Substitutions in an antibody Fv against ribosomal protein bL17

The target was the bacterial large ribosomal subunit protein bL17.

Target sequence: MRHKLAGRKFNRTSAHRQAMFKNMAVSLIEHELIKTTLPKAKDLRRVIEPMITHAKNNDTVAARRLAFARLRDRAAVQKLFAELAPRYQERAGGYVRILKCDFRAGDQAPMAYVELVDRPVAE

Starting Fv, with each chain numbered sequentially: VH: QVQLQQSGPRLVRPSQTLSLTCAISGDSISNGNYAWSWIRQSPSRGLEWLGRTYPYPGGPNEYAVSVKSRITVNPDTSRNQFTLQLNSVTPEDTALYYCARDHALLVGYVFDYWGQGTLVTVSS VL: QSALTQPASVSGSPGQSITISCTGTSSDVGYRFLVTWYQQHPDKAPKVLLYYDNKRRSGVSSRFSGSKSGNTASLTISGLQAEDQADYHCSSIASIDDLVFGGGTKLTVL

Predicted complex (target, then binder):
Amino acid sequence: MRHKLAGRKFNRTSAHRQAMFKNMAVSLIEHELIKTTLPKAKDLRRVIEPMITHAKNNDTVAARRLAFARLRDRAAVQKLFAELAPRYQERAGGYVRILKCDFRAGDQAPMAYVELVDRPVAE
Amino acid sequence: QVQLQQSGPRLVRPSQTLSLTCAISGDSISNGNYAWSWIRQSPSRGLEWLGRTYPYPGGPNEYAVSVKSRITVNPDTSRNQFTLQLNSVTPEDTALYYCARDHALLVGYVFDYWGQGTLVTVSS
Amino acid sequence: QSALTQPASVSGSPGQSITISCTGTSSDVGYRFLVTWYQQHPDKAPKVLLYYDNKRRSGVSSRFSGSKSGNTASLTISGLQAEDQADYHCSSIASIDDLVFGGGTKLTVL
Repeated sequence: MRHKLAGRKFNRTSAHRQAMFKNMAVSLIEHELIKTTLPKAKDLRRVIEPMITHAKNNDTVAARRLAFARLRDRAAVQKLFAELAPRYQERAGGYVRILKCDFRAGDQAPMAYVELVDRPVAE
Repeated sequence: QVQLQQSGPRLVRPSQTLSLTCAISGDSISNGNYAWSWIRQSPSRGLEWLGRTYPYPGGPNEYAVSVKSRITVNPDTSRNQFTLQLNSVTPEDTALYYCARDHALLVGYVFDYWGQGTLVTVSS
Repeated sequence: QSALTQPASVSGSPGQSITISCTGTSSDVGYRFLVTWYQQHPDKAPKVLLYYDNKRRSGVSSRFSGSKSGNTASLTISGLQAEDQADYHCSSIASIDDLVFGGGTKLTVL
């Protein structure tokens, strides 16, 4: 049925899908490296990159409220605007790297690492 | 505060099934941020991850290669708990068994809350 | 036997800094072989100290720090205190579904 909600690939309700992507987005902002299935990784990139672009160009009360409406996590919104937006001021896009990796043994799902470009790493 | 409370028999005879239960309080087993693992510890092998279950229907269970043929981990959402079943045990399965909360999205498999531990002896 | 090698024991006096090593056999130690550090007091379950090599879990003292060079990760405890006496374990991903623990290090505070 073409009129059903977009992105209902995982046989889940729209509310469960929204909660899942909210949780993944918050985790990516907090930890800057996560693992998930490849389809979810691609969808997450489509959610996160516009948020970063918007935060770079527009640090206003209205923009932070919009980000909060999507993330529902105050610490994630704070980090998005205070740390990530400044980090990527000189980058025109492509803030998220997806690295394909092994298949998950239980269900053979294609897996991926999802990371923020130029994230801090141990040295 | 998240707490994991373990229960189950402490003595199991060889060839029988070891069964343990982990009850969760302060969080839901259906929380999409987490998976739920069993880990054991023995003097000869140290810490050993055994398997995990995921919080959603159709989520894959994953098992360590060393026990894959004998292990089952199942969620029980109605009781907010999950179980370990390890079939055909031998004395080498004698260990201190832990359940743990397993962050589902972190690459390193971080176990941030653990049960109190159950020492299971496999002996005639 | 573990694929991660830790010294069996280390010791230090109060106020000193000590370092516990965790050496892997894989040359790919980067984001595919990230190290998690656990502290375990006697008769207690392990607790996470650090993940992703050097990220402290909330509530963990800044006296605990992590570093990595090549195939070796290190946990450093500065300002050693009596309550730091415990076993310390490292772990790393072995594959997308699997992980290994080091053999553990007993820290004695003299």

All structures and binding outcomes described here were predicted by computation, and none was measured.

The first step combined heavy H103->Y with light Y52->M. Following these substitutions, the Fv was predicted to bind far less tightly than the starting design. Light Y52, in CDR-L2, had rested against target L33 and hydrogen-bonded to its backbone, while heavy H103, in CDR-H3, had only grazed target S27 and H31. The variant could not be placed reliably on the target. Methionine lacks the tyrosine hydroxyl, so a lost hydrogen bond was one possible cause, and crowding by the larger residue at heavy 103 was another. The starting design remained the incumbent, the best so far and the basis for the next step.

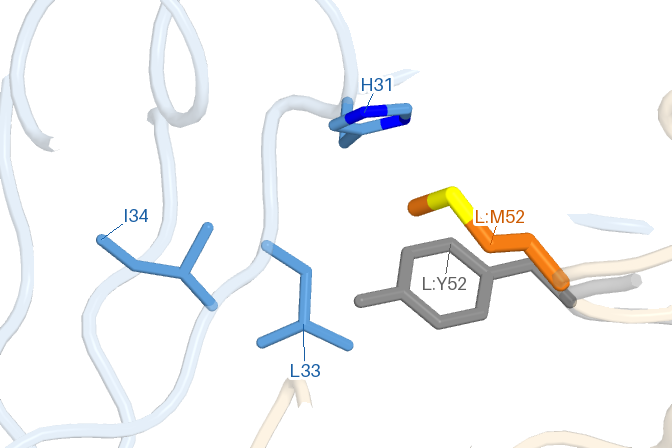
Light Y52->M, overlaid on the earlier pose near target H31, L33 and I34, with the old side chain gray, the new one orange and target residues blue. In every panel, a dashed line is a polar contact in that particular model; the description keeps to bonds found in a majority of the models.

The second step introduced light K55->R and light I96->V, and the predicted result was an improvement in binding. In CDR-L2, light K55 had scarcely reached target H31, whereas arginine hydrogen-bonded to its backbone, although this put a positive charge near target R119. In CDR-L3, light V96 kept the contact with target D102 and added one with M111. The longer reach of arginine and the fit of the smaller valine may each have helped, but their effects were not separated. Both were carried forward in the new incumbent.

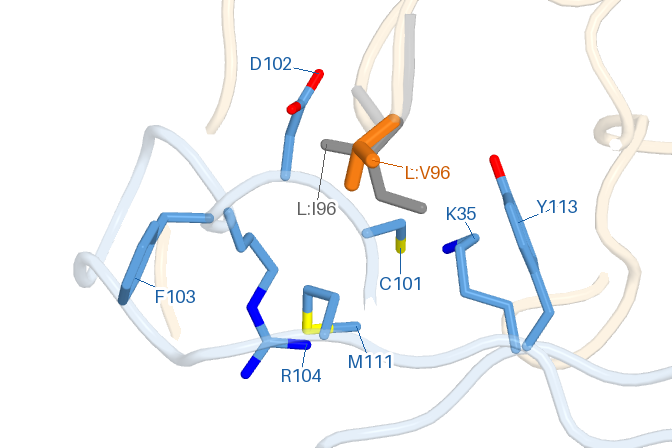
Light I96->V among target residues including K35, D102, M111 and Y113.

In the third step, the variant with heavy N33->G and light R55->N performed far worse than the incumbent in the predictions. Heavy N33, in CDR-H1, had leaned on target N23, and light R55 had bonded to the backbone of target H31. No dependable complex emerged, but glycine has no side chain to pack and asparagine is much shorter than arginine, so both contacts may have been lost. Neither substitution was kept.

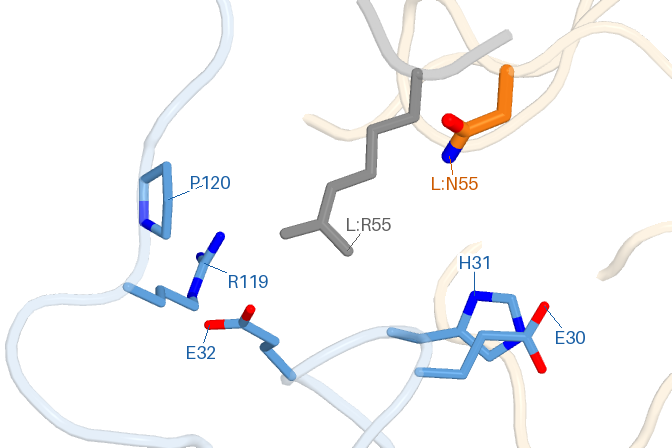
Light R55->N beside target E30, H31, E32 and R119.

The fourth step made heavy N33->L and heavy L105->Y, after which the Fv was expected to bind more tightly. Heavy L33 lay against target N23, as the asparagine had. In CDR-H3, heavy Y105 preserved the leucine's packing on target M24 and I34 and its backbone-to-backbone hydrogen bond with target K35, and it also reached N23 and S27 on the target helix. This wider coverage by an aromatic ring was a plausible source of the gain, though heavy L33 could have contributed.

The light chain shifted as well. Its V96 lost contact with target D102, and its D97 gave up a hydrogen bond to the backbone of target A105 and came near the like charge of D102. Despite these apparent costs, the variant became the incumbent.

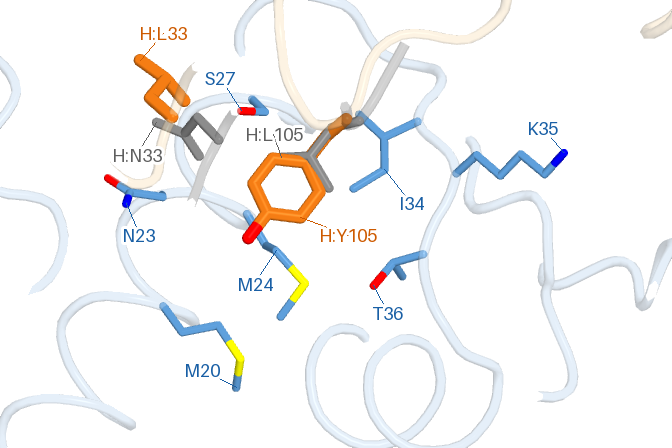
Heavy L105->Y and heavy N33->L with target N23, M24, S27, I34 and K35.

When the Fv took on heavy H103->L and heavy L106->K in the fifth step, the computed result was a large loss of binding. In the incumbent, heavy H103 now formed a hydrogen bond to target S27, and heavy L106 sat against target H31. The variant's position on the target was uncertain. Leucine cannot make the histidine's hydrogen bond, and lysine brings a charge that is costly to bury, so either could have been responsible. The incumbent stood.

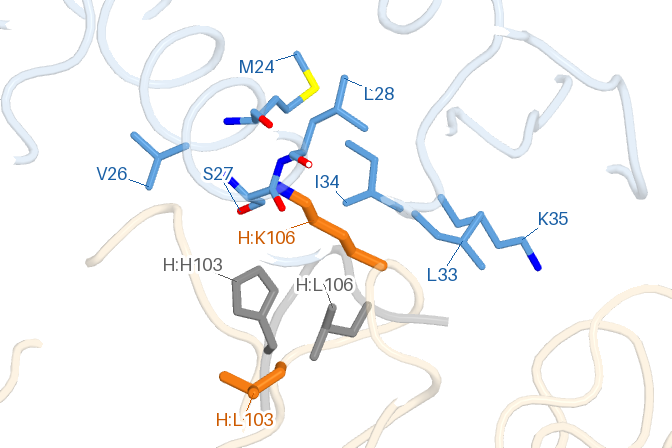
Heavy L106->K and heavy H103->L, overlaid on the earlier pose near target M24, S27, L33 and I34.

The sixth step paired heavy G59->R with the reversion heavy Y105->L, and this variant was modelled to perform far worse than the incumbent. Heavy G59, in CDR-H2, had lain just within reach of target R104, where an arginine might have met repulsion or disturbed a loop shape that needed glycine. The reversion presumably surrendered the tyrosine's extra helix contacts. No trustworthy pose was obtained, and since earlier designs had docked with heavy L105, the arginine probably shared the blame. Both substitutions were dropped.

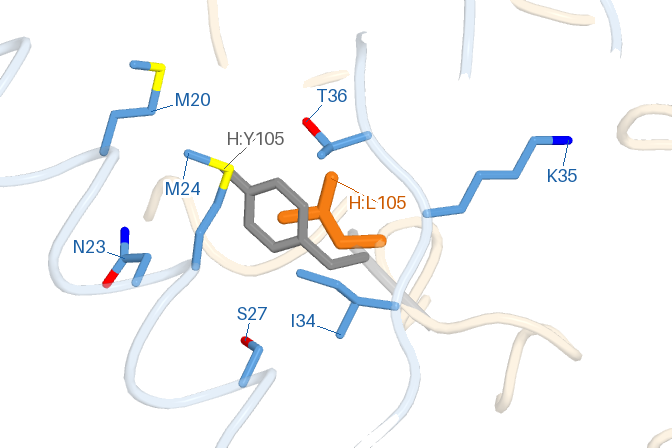
Heavy Y105->L, overlaid on the earlier pose near target N23, M24, S27 and I34.

Following heavy H103->Q and light Y52->Q in the seventh step, the Fv was predicted to bind less tightly. Heavy Q103 lost the hydrogen bond to target S27 and merely brushed H31. Light Q52 only skimmed target H31 and L33, without the tyrosine's packing or backbone hydrogen bond. Glutamine can form hydrogen bonds, but it apparently lacked the shape to replace either ring.

Elsewhere, heavy Y56 met target A19, light R55 bonded to the backbone of target E30 and moved away from R119, and heavy R52 approached the like charge of target K35. The new contacts did not make up for the losses, and the incumbent was retained.

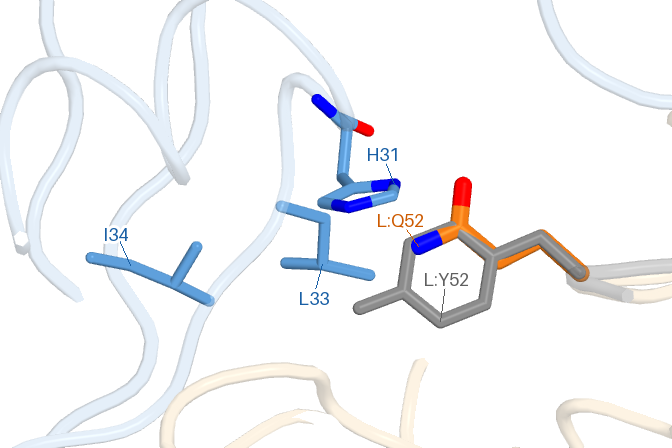
Light Y52->Q next to target H31, L33 and I34.

The eighth step brought heavy P60->Y and heavy Y105->W, and the expected result was a loss of binding. In CDR-H2, heavy P60 had touched target R104 and D107, but tyrosine kept only R104. Heavy W105 held the backbone bond to target K35 and most of the earlier packing, trading target N23 for M20 and T36. Light V96 also gained contacts with target K35, D102 and M111, so the contacts alone did not explain the decline. The loss of proline's rigidity or the bulk of tryptophan may have mattered. The variant was set aside.

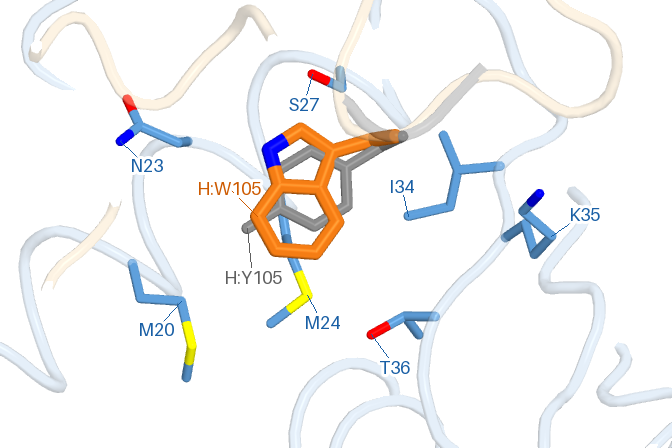
Heavy Y105->W with target M20, N23, M24, S27, I34 and T36.

In the ninth step, the variant carrying heavy H103->Q and light Y31->W was computed to perform worse than the incumbent. Heavy Q103 again failed to bond to target S27. In CDR-L1, light W31 still covered L33, L99 and Y113 on the target's strands, but lost the tyrosine's packing and hydrogen bond with target E115. This suggested that polar contacts mattered alongside aromatic packing, although the cost could not be divided between the two sites. Neither substitution was adopted.

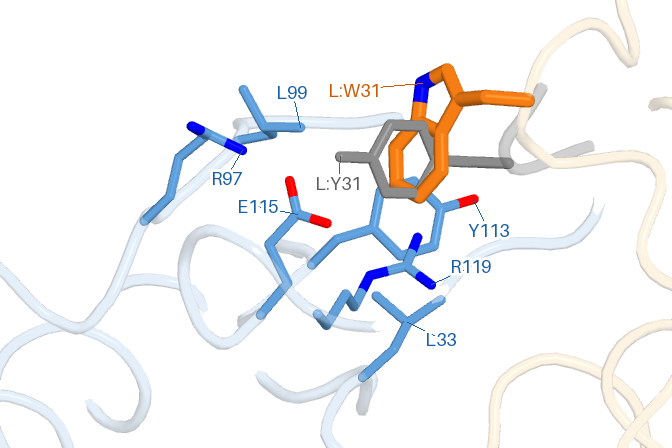
Light Y31->W facing target L33, L99, Y113 and E115.

After heavy Y105->L and heavy V107->P in the tenth step, the Fv was predicted to bind far less tightly. Heavy L105 kept its backbone bond to target K35 but no longer reached N23 or S27. Heavy P107 retained the valine's contacts with target L33, I34 and Y113 and added K35, while the incumbent's salt bridge between light R32 and target D102 disappeared. Beyond those losses, proline may have strained CDR-H3 close to where its backbone paired with the target strand. The incumbent was unchanged.

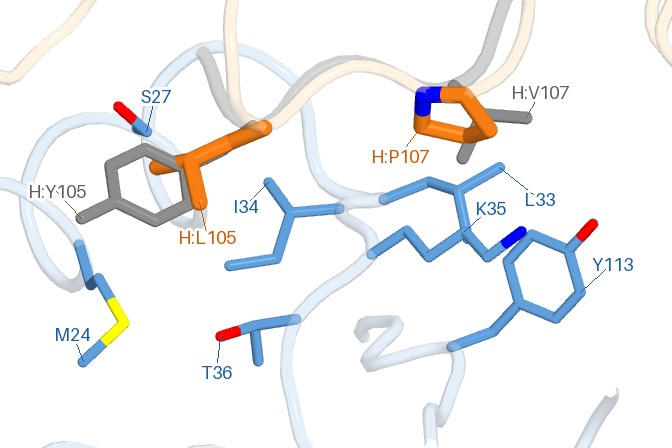
Heavy Y105->L and heavy V107->P alongside target M24, S27, L33, I34, K35 and Y113.

The eleventh step applied heavy Y56->M and light Y51->M, and the modelled result was a large loss of binding. Heavy Y56, in CDR-H2, had made only glancing contact with target K40. Light Y51, although a framework residue, had both pressed against target H31 and hydrogen-bonded to it. The variant had no reliable binding geometry, but methionine offers neither ring nor hydroxyl, which made the light substitution the likelier cause. Both tyrosines stayed.

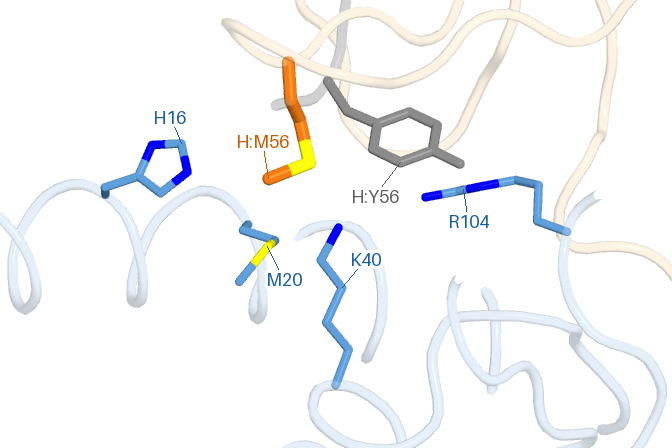
Heavy Y56->M near target H16, M20, K40 and R104.

In the twelfth step, the variant with heavy Y56->L and heavy P57->Q was predicted to perform about on par with the incumbent. Both original residues had been at the fringe of target K40. Heavy L56 made no lasting contact, while heavy Q57 settled against target H16. This edge of CDR-H2 seemed tolerant, which supported the suspicion that light Y51 had mattered more in the preceding step. With no clear gain, the incumbent remained.

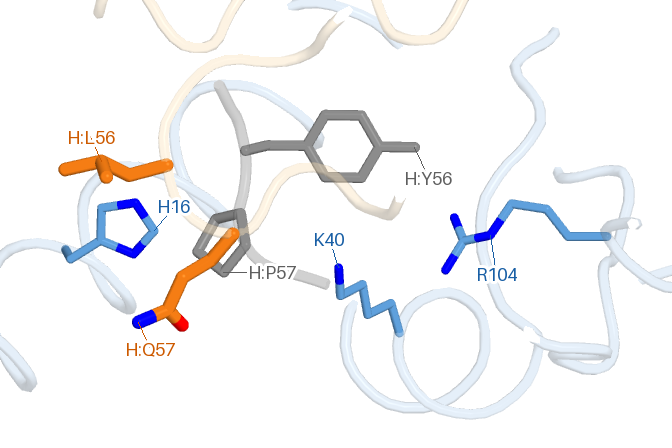
Heavy P57->Q and heavy Y56->L with target H16, K40 and R104.

Following heavy V107->F and light R55->E in the thirteenth step, the Fv was expected to bind far less tightly. Heavy V107 had fitted among target L33, I34 and Y113, where phenylalanine may have been too large. Glutamate at light 55 might have attracted target R119, but its side chain could not donate the arginine's hydrogen bond to the backbone of target H31. Without a credible pose, both explanations remained tentative. The pair was discarded.

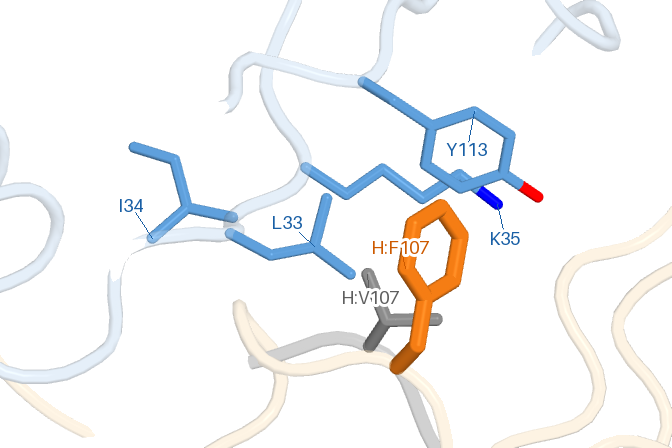
Heavy V107->F, overlaid on the earlier pose near target L33, I34, K35 and Y113.

When the Fv received heavy G58->Q and heavy L106->Y in the fourteenth step, the predicted result was a large loss of binding. Heavy G58 had made no persistent contact, whereas Q58 formed a hydrogen bond with target R104 involving the backbone. Heavy Y106 kept the leucine's packing on target H31 and added a hydrogen bond to it. Against these gains, light R32 lost its salt bridge to target D102. That loss or strain in either loop could have contributed, but the local contacts did not account for so large a drop. The incumbent held.

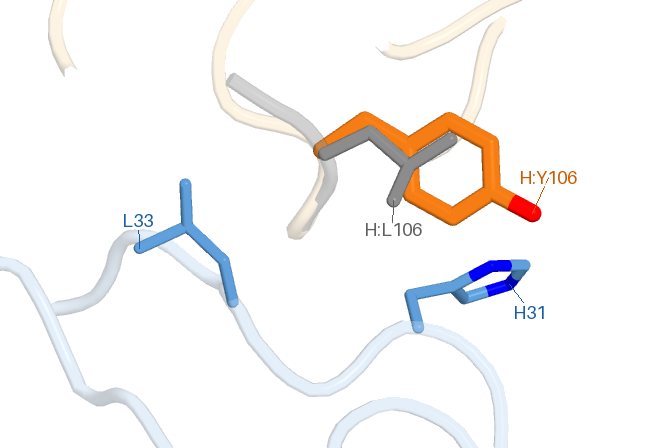
Heavy L106->Y beside target H31 and L33.

In the fifteenth step, the variant with heavy L33->V and light D97->I was modelled to perform worse than the incumbent. Heavy V33 still touched target N23. Light I97 removed a negative charge near target D102 and lay against R104, and heavy Y109 gained packing and a hydrogen bond with target K35. These changes looked favorable and left the outcome unexplained. Neither substitution was carried forward.

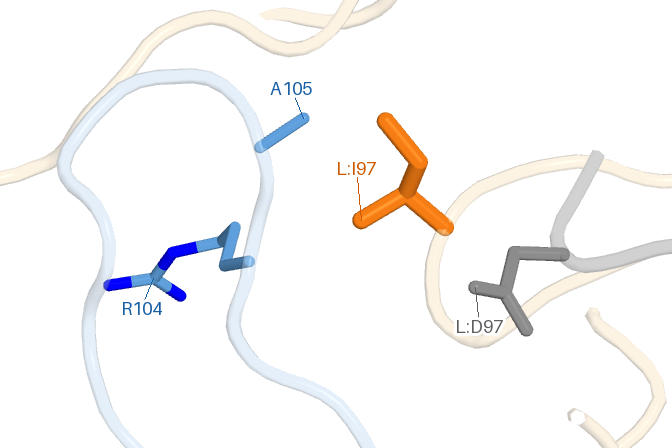
Light D97->I near target R104 and A105, with the earlier Fv overlaid on the new pose.

The sixteenth step made heavy H103->S and light R32->L, after which the Fv was predicted to bind far less tightly. The short serine lost the hydrogen bond to target S27 and found no stable partner. In CDR-L1, light L32 exchanged the salt bridge with target D102 for packing on Y113, while neighboring light Y31 lost its hold on target L33 and Y113. A new contact between heavy Y56 and target M20 apparently could not offset the missing polar bonds and disturbed packing, and the incumbent was kept.

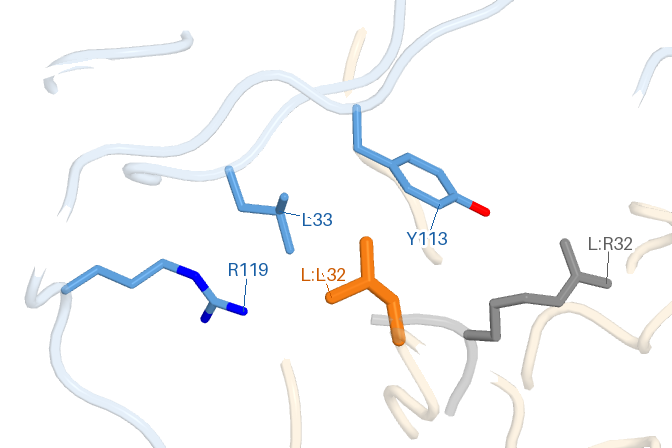
Light R32->L near target L33, Y113 and R119, with the earlier Fv overlaid on the new pose.

The best design overall came from the fourth step and carried heavy N33->L, heavy L105->Y, light K55->R and light I96->V. It was predicted to bind far better than the starting Fv, with a confidently modelled interface.

Final sequence: VH: QVQLQQSGPRLVRPSQTLSLTCAISGDSISNGLYAWSWIRQSPSRGLEWLGRTYPYPGGPNEYAVSVKSRITVNPDTSRNQFTLQLNSVTPEDTALYYCARDHAYLVGYVFDYWGQGTLVTVSS VL: QSALTQPASVSGSPGQSITISCTGTSSDVGYRFLVTWYQQHPDKAPKVLLYYDNRRRSGVSSRFSGSKSGNTASLTISGLQAEDQADYHCSSIASVDDLVFGGGTKLTVL

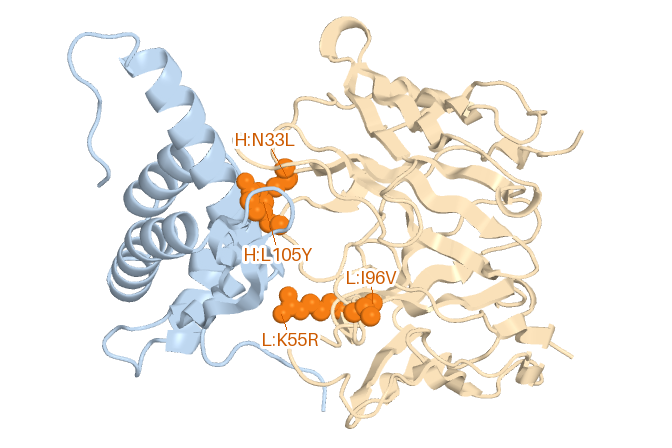
The whole final complex, with the target pale blue, the Fv pale orange and the side chains that differ from the start as orange spheres.

The predictions favored a CDR-H3 that lay along target L33 to K35 and reached the adjacent helix. That meant tyrosine at heavy 105, backbone-bonded to target K35, aliphatic side chains at heavy 106 and 107, and histidine at heavy 103 to bond with target S27. Heavy L33 and P60 added packing on target N23 and R104, respectively. On the light chain, the predictions favored tyrosines at 31, 51 and 52, which combined packing with hydrogen bonds to target E115, H31 and the L33 backbone, in that order. They also favored arginine at light 32 for the salt bridge to target D102, and at light 55 for the backbone of target H31.

Because substitutions came in pairs, the warnings about individual positions were inferences. Predicted binding fell in variants that replaced heavy H103, those light tyrosines or those arginines, put leucine back or tryptophan at heavy 105, or brought charge, aromatic bulk or proline to heavy 106 or 107. It also fell in variants that altered heavy G58, G59 or P60, whereas heavy 56 and 57 appeared more forgiving. Extra contacts alone were a poor guide, and the favored designs added theirs while preserving the central packing and hydrogen bonds.